# Fitting an antibody to the LytTR domain of MW2284

A protein surface built from strands and loops poses a mixed chemical problem. Its nonpolar side chains favor burial, while its polar groups give up water at a cost unless they find new partners. Here that surface belongs to the HTH LytTR-type domain of MW2284, an uncharacterized transcriptional regulator from Staphylococcus aureus.

Target sequence: LVGYIDKEIHIINVSDVITFQVINKNVTAITSNQKFKLKLRLYELEKQLPQHFIRISKSEIVNKYYIEKLLLEPNGLIRMYLKDAHYTYSSRRYLKSIKERLSI

Starting antibody Fv: VH: EVQLVESGAEVKKPGSSVKVSCKASGDSFSTLALSWVRQAPGQGLEWMGGINTIYDTTNYAQKFQGRVTITADESTSTAYMELSSLRSEDTAVYYCARNMNSYSNPDVSNPIMIVWGQGTTVTVSS VL: QSALTQPASVSGSLGQSVTISCTGSSSDSGSIGDVSWYQQHPGKAPNLMIYDNERASGVSNRFSGSKSGNTASLTISGLQAEDEADYYCSSGAGNDYLVFGGGTKLTVL

In silico complex, binder last:
């Protein structure tokens, strides 16, 4: 996977990616130690990724192997705690798919 | 596991500025969010502001707006808090802290401070 | 701006339970948002104990958080000498992004 830091071109090992997030209109791959811009739209990226990457919102795809803990919120959303003390939320639109993909 | 090491104690004159550093050891600085919190002698904690390096955003408490500047240098894994126009009331211990970070929120708001530096004592005396 | 009100001090005997309250301003929203709790021993940096009613990693199950309406509570059961410390609640606050309560000194005896 090809990513960018300013003008630098980097080859990213997909297994190192914790999450893909849209940041400032750019699809961004986030690892433990760096963030990389991608020149793909999120839906294009979703089609290329291994099965353990789960789309959780319009703006985020998560690597399920980096999910450390899940909490069901009273409002029905899923709070996801990820590697390196980060967390995020599923959107309601994706809940059924997430539950199926995580067998919950 | 991230550890935060702050710069040494400083003695400053009123009207000057101080720049406290906070070096993160361990993994990536560019994916952290950090807060700055101070504590005057015998007083409680005050949140000053923070930086989210994922989104390159900074947020400041209203009390410190205009006097505080928080920056980051990714090449050295170091954050800085500079407080200008120092007064005797700025005598305090200044802590940096790593926030639990939300990928869905770019602002440094409602931080959960999971790792704390040891504190930097700044004394402002005439 | 929104304020968090804590009692200045609480006390309890060894082995007993104590509860420290943290009350938001009722004029802001009618219920308190997500609250975190920090413990601070003299001369030391604060330590996160509770966030959103969850215990932080490594924190004894003697510590628990709860909230109801506009008040969050930290409960410490089975009081031990080392629990003697200052305790601060924190919550999100409009224009300031975070506010701390004034702190509560816990005395064990």
């Amino acid at each position: 996977l090809v990513g960018y830091i300013d003008k630098e071109i980097h080859i990213i090992n997909v297994s190192d990616v914790i999450t893909f997030q849209v940041i400032n209109k750019n699809v961004t791959a986030i690892t433990s130690n760096q963030k990389f811009k991608l020149k793909l739209r999120l839906y294009e990226l979703e089609k290329q990724l291994p099965q353990h990457f789960i789309r959780i919102s319009k703006s985020e795809i998560v690597n399920k192997y980096y999910i450390e803990k899940l909490l069901l919120e009273p409002n029905g959303l899923i709070r996801m705690y990820l590697k390196d003390a980060h967390y995020t939320y599923s959107s309601r639109r994706y809940l059924k798919s997430i539950k199926e993909r995580l067998s919950i | 596991e991230v550890q935060l090491v702050e710069s040494g104690a400083e003695v400053k004159k009123p009207g000057s500025s101080v720049k406290v550093s906070c070096k993160a050891s361990g993994d990536s600085f560019s994916t952290l969010a950090l807060s700055w919190v101070r504590q005057a002698p015998g007083q409680g904690l005050e949140w000053m502001g923070g930086i989210n390096t994922i989104y390159d955003t900074t947020n400041y408490a209203q009390k410190f707006q205009g006097r505080v500047t928080i920056t980051a240098d990714e090449s050295t894994s170091t954050a800085y808090m500079e407080l200008s126009s120092l007064r005797s009331e700025d005598t305090a211990v200044y802590y940096c802290a790593r926030n639990m970070n939300s990928y869905s929120n770019p602002d440094v708001s409602n931080p959960i401070m999971i790792v704390w530096g040891q504190g930097t004592t700044v004394t402002v005396s005439s | 701006q929104s304020a968090l009100t804590q009692p200045a001090s609480v006390s309890g005997s060894l082995g007993q339970s104590v509860t420290i309250s943290c009350t938001g301003s009722s004029s802001d929203s009618g219920s308190i948002g997500d609250v975190s709790w920090y413990q601070q021993h003299p001369g030391k940096a604060p330590n996160l104990m509770i966030y959103d009613n969850e215990r932080a990693s490594g924190v004894s199950n003697r510590f628990s958080g709860s909230k109801s309406g506009n008040t969050a509570s930290l409960t410490i059961s089975g009081l031990q000498a080392e629990d003697e410390a200052d305790y601060y609640c924190s919550s999100g606050a409009g224009n300031d992004y975070l506010v701390f309560g004034g702190g509560t000194k816990l005395t064990v005896l």

All structures and effects described here come from computational prediction and assessment of the interface, not from measurement. Antibody residues carry H: (heavy) or L: (light) and are numbered sequentially along each chain; target residues have no prefix. Each design is built on and compared with the baseline, the best so far.

## Design 1

The replacement is H:serine 28 to tyrosine, in CDR-H1. The starting antibody cannot be placed reliably on the target, so the serine's contacts are unknown.

The change is predicted to be neutral, and the baseline stays. The tyrosine rests against Ser32 and Asn33, polar loop residues that may offer an aromatic ring little reward.

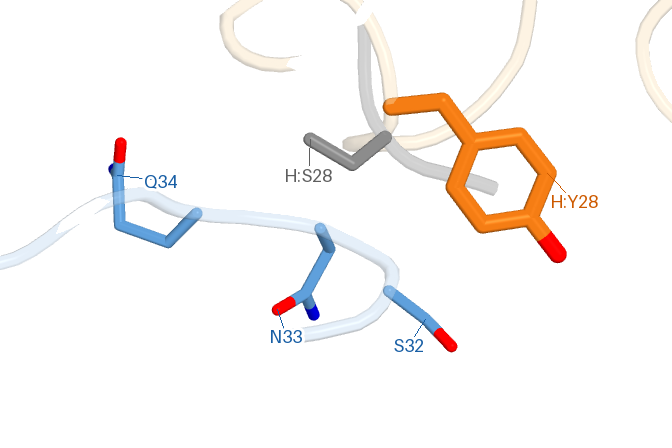
H:serine 28 to tyrosine, with the old side chain gray, the new one orange, and target Ser32, Asn33 and Gln34 blue. Dashes in these pictures mark polar contacts in a single prediction; a bond that most other predictions lack is treated as absent in the text.

## Design 2

This design combines H:threonine 31 to aspartate in CDR-H1 with H:asparagine 101 to aspartate in CDR-H3. Neither original residue has known partners.

Predicted affinity is lower. The placement remains uncertain, so no contact explains why the added negative charges fare poorly.

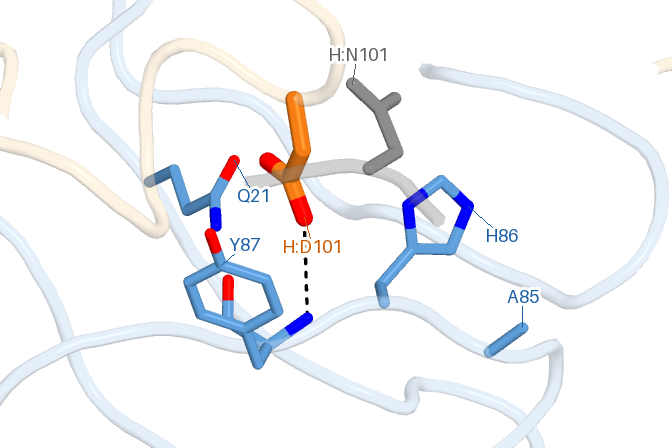
H:asparagine 101 to aspartate, with Gln21, Ala85, His86 and Tyr87.

## Design 3

Two CDR-H3 neighbors, both with undefined contacts, change together: H:methionine 100 to valine and H:asparagine 101 to serine.

The pair is predicted to be deleterious. Both side chains are shorter, but without a dependable model of the complex, the cause stays open.

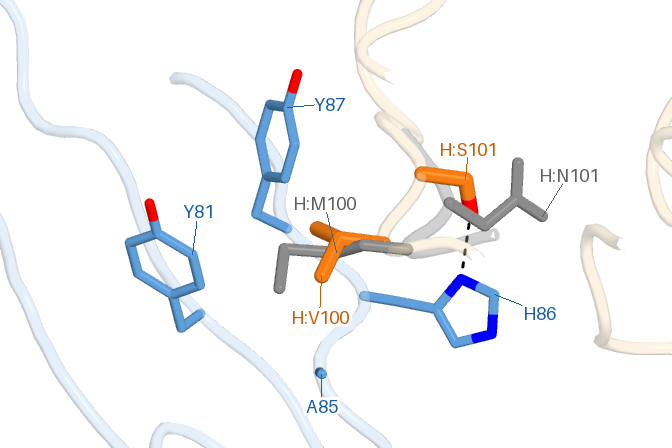
H:methionine 100 to valine and H:asparagine 101 to serine, with Tyr81, Ala85, His86 and Tyr87.

## Design 4

Further along CDR-H3, the replacement is H:tyrosine 103 to leucine. The tyrosine's partners are likewise unknown.

Predicted affinity is far higher, and this becomes the baseline. The antibody now adopts a defined position: H:Leu103 lies against His86, while its backbone hydrogen-bonds to Gln21 and the backbone of Tyr87. A smaller nonpolar side chain probably lets the loop approach closely enough to pair with the target strand.

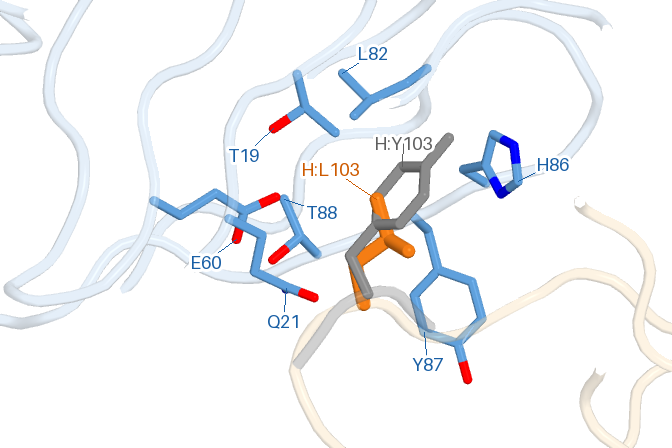
H:tyrosine 103 to leucine, with Gln21, His86 and Tyr87.

## Design 5

H:threonine 53 to glutamine, in CDR-H2, accompanies H:serine 102 to valine. The threonine's backbone hydrogen-bonds to Lys35, and the serine touches Tyr87.

The predicted effect is neutral, so neither is kept. H:Gln53 preserves the backbone bond, and H:Val102 reaches both His86 and Tyr87. Losses elsewhere, including hydrogen bonds to Ser32 and Asp84, may cancel the extra packing.

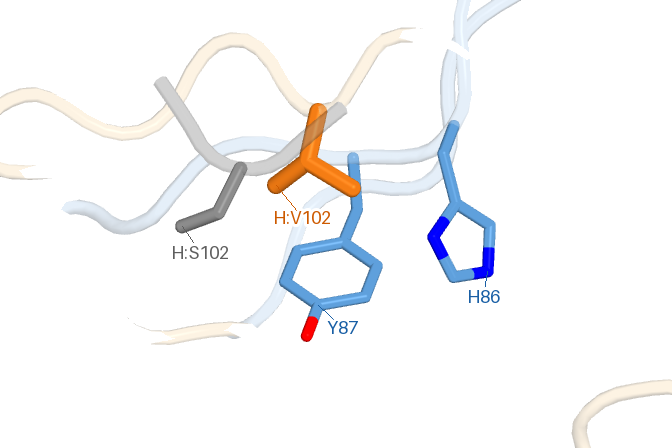
H:serine 102 to valine, with His86 and Tyr87.

## Design 6

The replacements are H:methionine 100 to isoleucine and, in CDR-L2, L:aspartate 52 to tyrosine. The methionine contacts Tyr81 and Tyr87; the aspartate forms a salt bridge with Arg79.

Together they are predicted to be deleterious. H:Ile100 trades Tyr81 for Ala85, and L:Tyr52 touches Arg79 without balancing its charge. The bridge from H:Asp56 to Lys35 also disappears. Lost charge pairing, altered packing or both could be responsible.

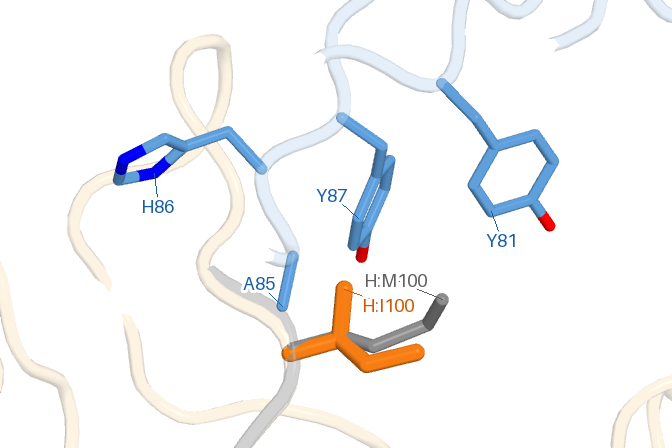
H:methionine 100 to isoleucine, with Tyr81, Ala85 and Tyr87.

## Design 7

Next comes H:threonine 31 to leucine. The threonine hydrogen-bonds to the Ser32 backbone and leans on Gln34.

Predicted affinity is about unchanged, and the baseline holds. Leucine covers Asn33 and Gln34 but lacks a hydroxyl for the hydrogen bond. CDR-H2 also loses contacts with Gln21, Ile30 and Lys35, plausibly offsetting the new packing.

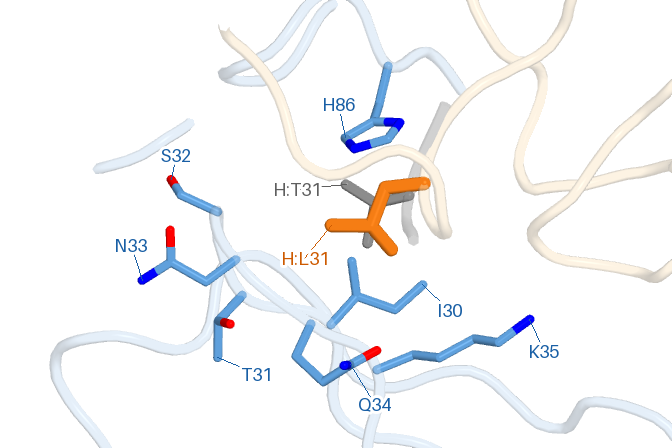
H:threonine 31 to leucine, with Ser32, Asn33 and Gln34.

## Design 8

H:serine 30 to leucine is paired with H:methionine 100 to isoleucine. The serine sits against Gln34, the methionine against Tyr81 and Tyr87.

This combination is predicted to be strongly deleterious, and the antibody no longer has a reliable placement. H:Ile100 is a suspect because it also appears in design 6, but its effect cannot be separated from that of H:Leu30.

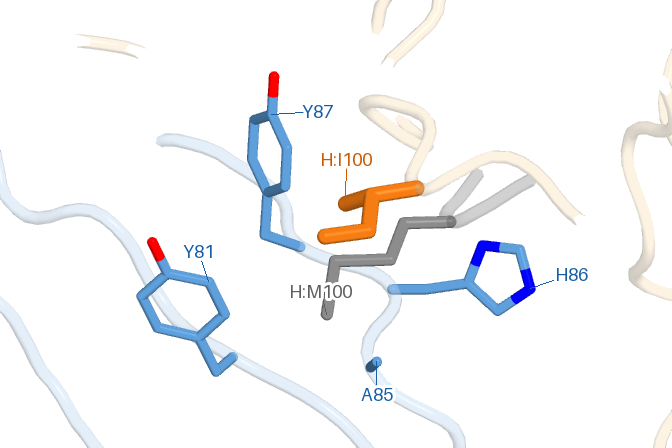
H:methionine 100 to isoleucine, with Tyr81, Ala85, His86 and Tyr87.

## Design 9

Here H:methionine 100 to leucine joins H:serine 102 to asparagine. Both old residues touch Tyr87, and the methionine also meets Tyr81.

Predicted affinity is higher, and both replacements enter the baseline. H:Leu100 retains both tyrosines and adds Ala85, while H:Asn102 stays against Tyr87. Leucine branches farther from the backbone than valine or isoleucine, which may suit this aromatic patch, though neither replacement is tested alone.

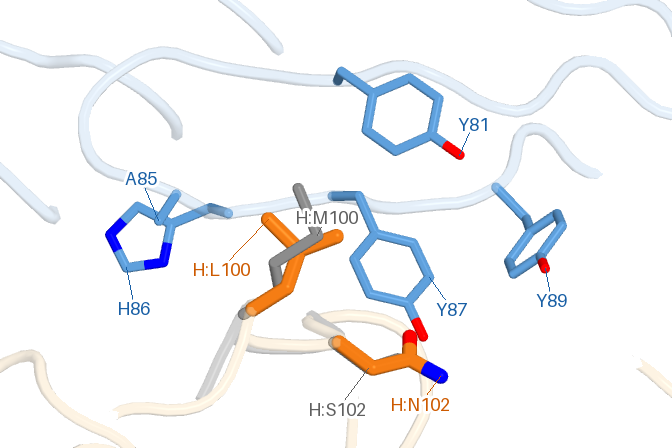
H:methionine 100 to leucine and H:serine 102 to asparagine, with Tyr81, Ala85 and Tyr87.

## Design 10

The replacement H:asparagine 101 to glutamine adds one methylene. The asparagine pairs its backbone with those of Ala85 and Tyr87, and both touches and hydrogen-bonds to His86.

The longer residue is predicted to be deleterious. Backbone pairing and packing survive, but the His86 hydrogen bond goes. The amide probably overshoots its partner, and new contacts elsewhere apparently do not compensate.

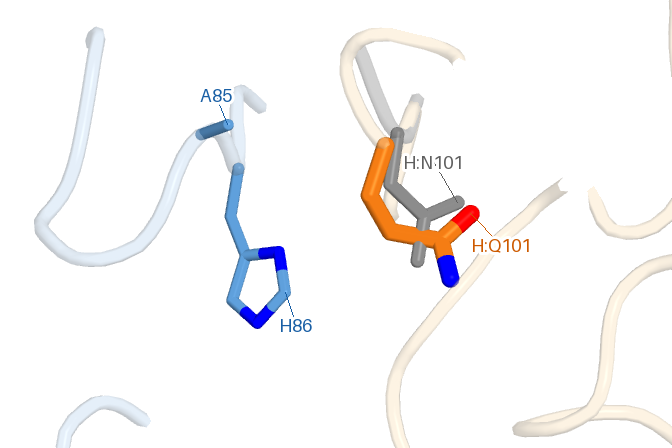
H:asparagine 101 to glutamine, with Ala85 and His86.

## Design 11

CDR-H1 receives H:serine 28 to tyrosine and H:serine 30 to tryptophan. In the current baseline, these serines hydrogen-bond to the Asn33 backbone and Gln34, respectively.

Predicted affinity is probably lower, so the serines stay. H:Tyr28 rests on Ser32, and H:Trp30 on Gln34 and Lys35. Both hydrogen bonds vanish, and laying rings over this polar stretch may not repay their loss.

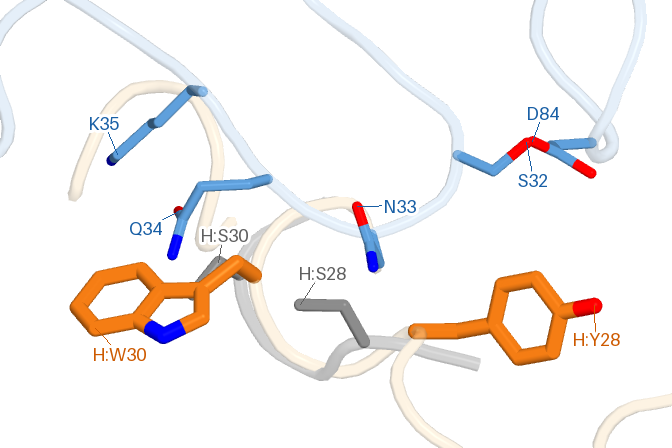
H:serine 28 to tyrosine and H:serine 30 to tryptophan, with Ser32 through Lys35.

## Design 12

This design combines H:threonine 31 to leucine with H:threonine 53 to leucine. The first threonine bonds to the Ser32 backbone and touches Gln34; the second holds Lys35 through a backbone hydrogen bond.

The pair is predicted to be beneficial and is carried forward. H:Leu31 spreads across Ile30, Asn33, Gln34 and Lys35, while H:Leu53 keeps the backbone bond. Nearby, H:Ile54 reaches Ile23 and the H:Tyr55 backbone bonds to Asn24, although some Gln21 contacts and the Lys35 salt bridge are lost.

Since H:Leu31 alone is neutral on an earlier baseline, the gain may depend on H:Leu53, or on both loops settling together against the target's isoleucines.

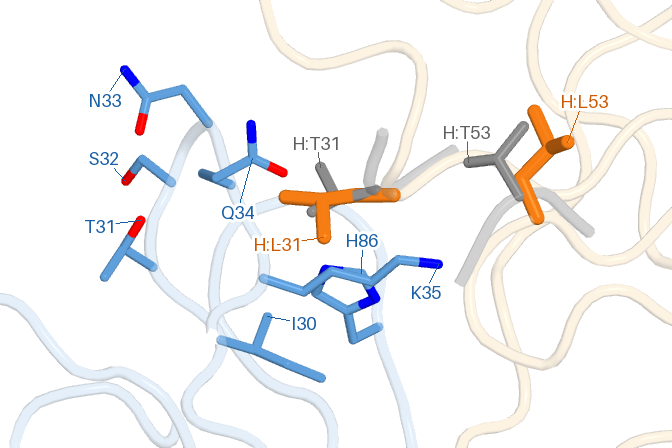
H:threonine 31 to leucine and H:threonine 53 to leucine, with Ile30 through Lys35.

## Design 13

The replacements are H:leucine 53 to glutamine and H:leucine 103 to asparagine. Their backbones bond to Lys35 and Tyr87, respectively, and H:Leu103 lies against Gln21 and His86.

Predicted affinity is lower. Both backbone bonds persist, and H:Asn103 adds hydrogen bonds to Gln21, Glu60 and His86. However, H:Leu100 leaves Tyr81, and L:Asp34 loses its salt bridge with Arg79. The new bonds may not cover those losses plus the cost of stripping water from an amide.

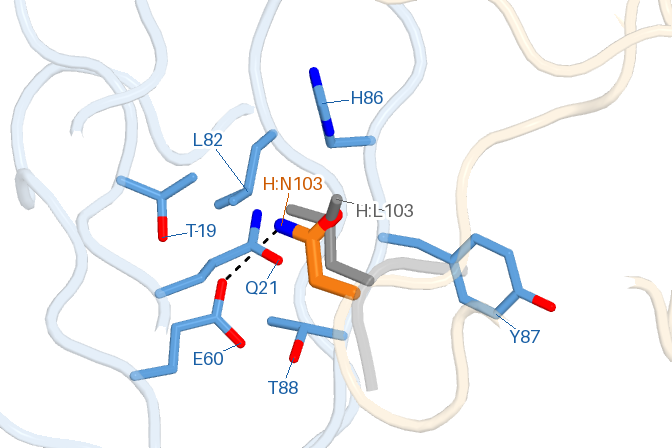
H:leucine 103 to asparagine, with Gln21, Glu60, His86 and Thr88.

## Design 14

H:arginine 98 to histidine comes with H:asparagine 102 to leucine. The arginine hydrogen-bonds to the Asp84 backbone, and the asparagine contacts Tyr87.

The predicted effect is strongly deleterious. H:Leu102 reaches Tyr87 and Tyr89, but H:His98 only grazes Ala85, and CDR-H2 loses contacts with Ile23 and Asn24. Histidine is probably too short to replace arginine's bond, although the leucine may share responsibility.

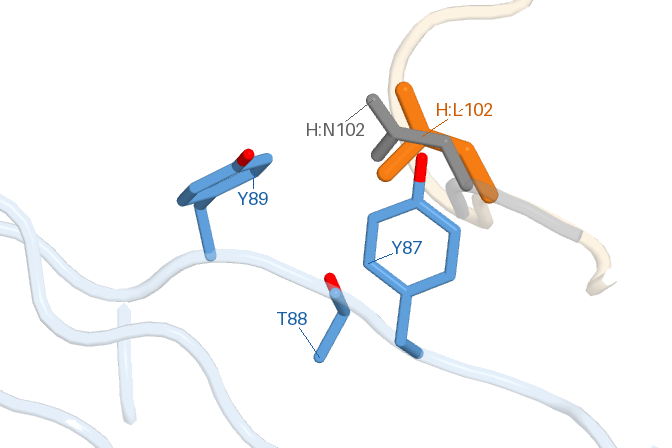
H:asparagine 102 to leucine, with Tyr87, Thr88 and Tyr89.

## Design 15

H:leucine 53 to glutamate is combined with H:leucine 103 to threonine. The first leucine's backbone bonds to Lys35; the second contacts Gln21 and His86 and pairs with the Tyr87 backbone.

Predicted affinity is much lower. Those contacts remain, and H:Thr103 adds hydrogen bonds to Glu60, Thr88 and the Tyr87 backbone, but H:Glu53 forms no salt bridge with Lys35. H:Leu31 also slips off Ile30 and Lys35. As in design 13, polar groups seem a poor exchange for nonpolar packing, though the individual effects are unresolved.

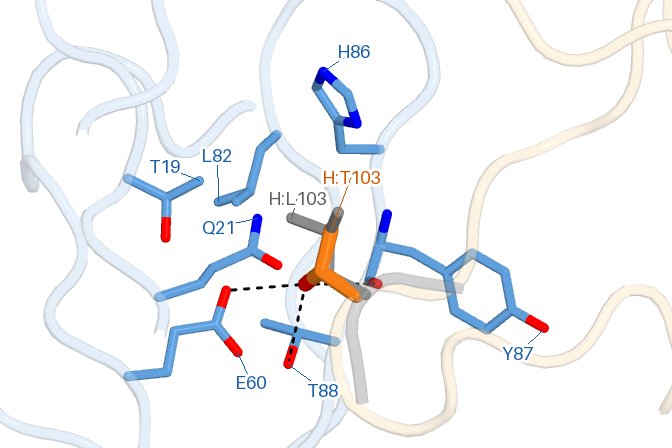
H:leucine 103 to threonine, with Gln21, Glu60, Tyr87 and Thr88.

## What this target wants from a binder

Design 12 is the best overall, with predicted affinity far higher than at the start and a confidently modelled interface. It carries H:Leu31, H:Leu53, H:Leu100, H:Asn102 and H:Leu103.

Final sequence: VH: EVQLVESGAEVKKPGSSVKVSCKASGDSFSLLALSWVRQAPGQGLEWMGGINLIYDTTNYAQKFQGRVTITADESTSTAYMELSSLRSEDTAVYYCARNLNNLSNPDVSNPIMIVWGQGTTVTVSS VL: QSALTQPASVSGSLGQSVTISCTGSSSDSGSIGDVSWYQQHPGKAPNLMIYDNERASGVSNRFSGSKSGNTASLTISGLQAEDEADYYCSSGAGNDYLVFGGGTKLTVL

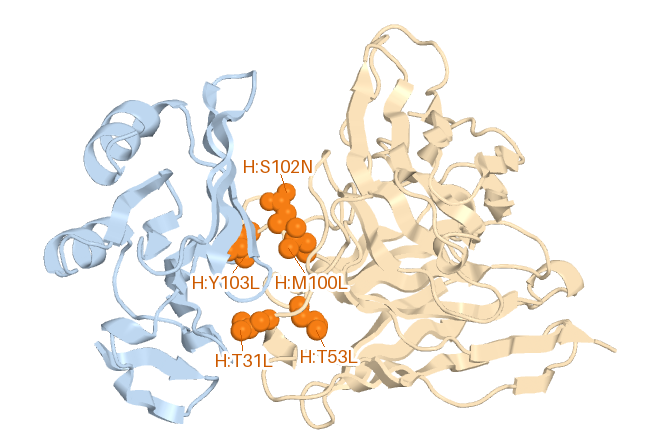
The final complex, with the target pale blue, the antibody pale orange, and side chains that differ from the start as orange spheres.

The predictions favor a CDR-H3 that pairs its backbone with Ala85 and Tyr87. H:Leu103 has the clearest support, suggesting a need for a medium-sized nonpolar side chain beside His86. Asparagine is preferred to glutamine at H:101. Paired replacements give more tentative support to leucine at H:100, against Tyr81 and Tyr87, and to arginine's reach at H:98.

Around Ile30 through Lys35, the predictions favor leucines together at H:31 and H:53, and probably small hydrogen-bonding residues at H:28 and H:30. The light chain supplies complementary charge: L:Asp34 and L:Asp52 meet Arg79, and L:Glu54 meets Lys69.

They disfavor designs with valine or isoleucine at H:100, tyrosine at H:103, or polar residues at both H:53 and H:103, even when those polar residues add hydrogen bonds.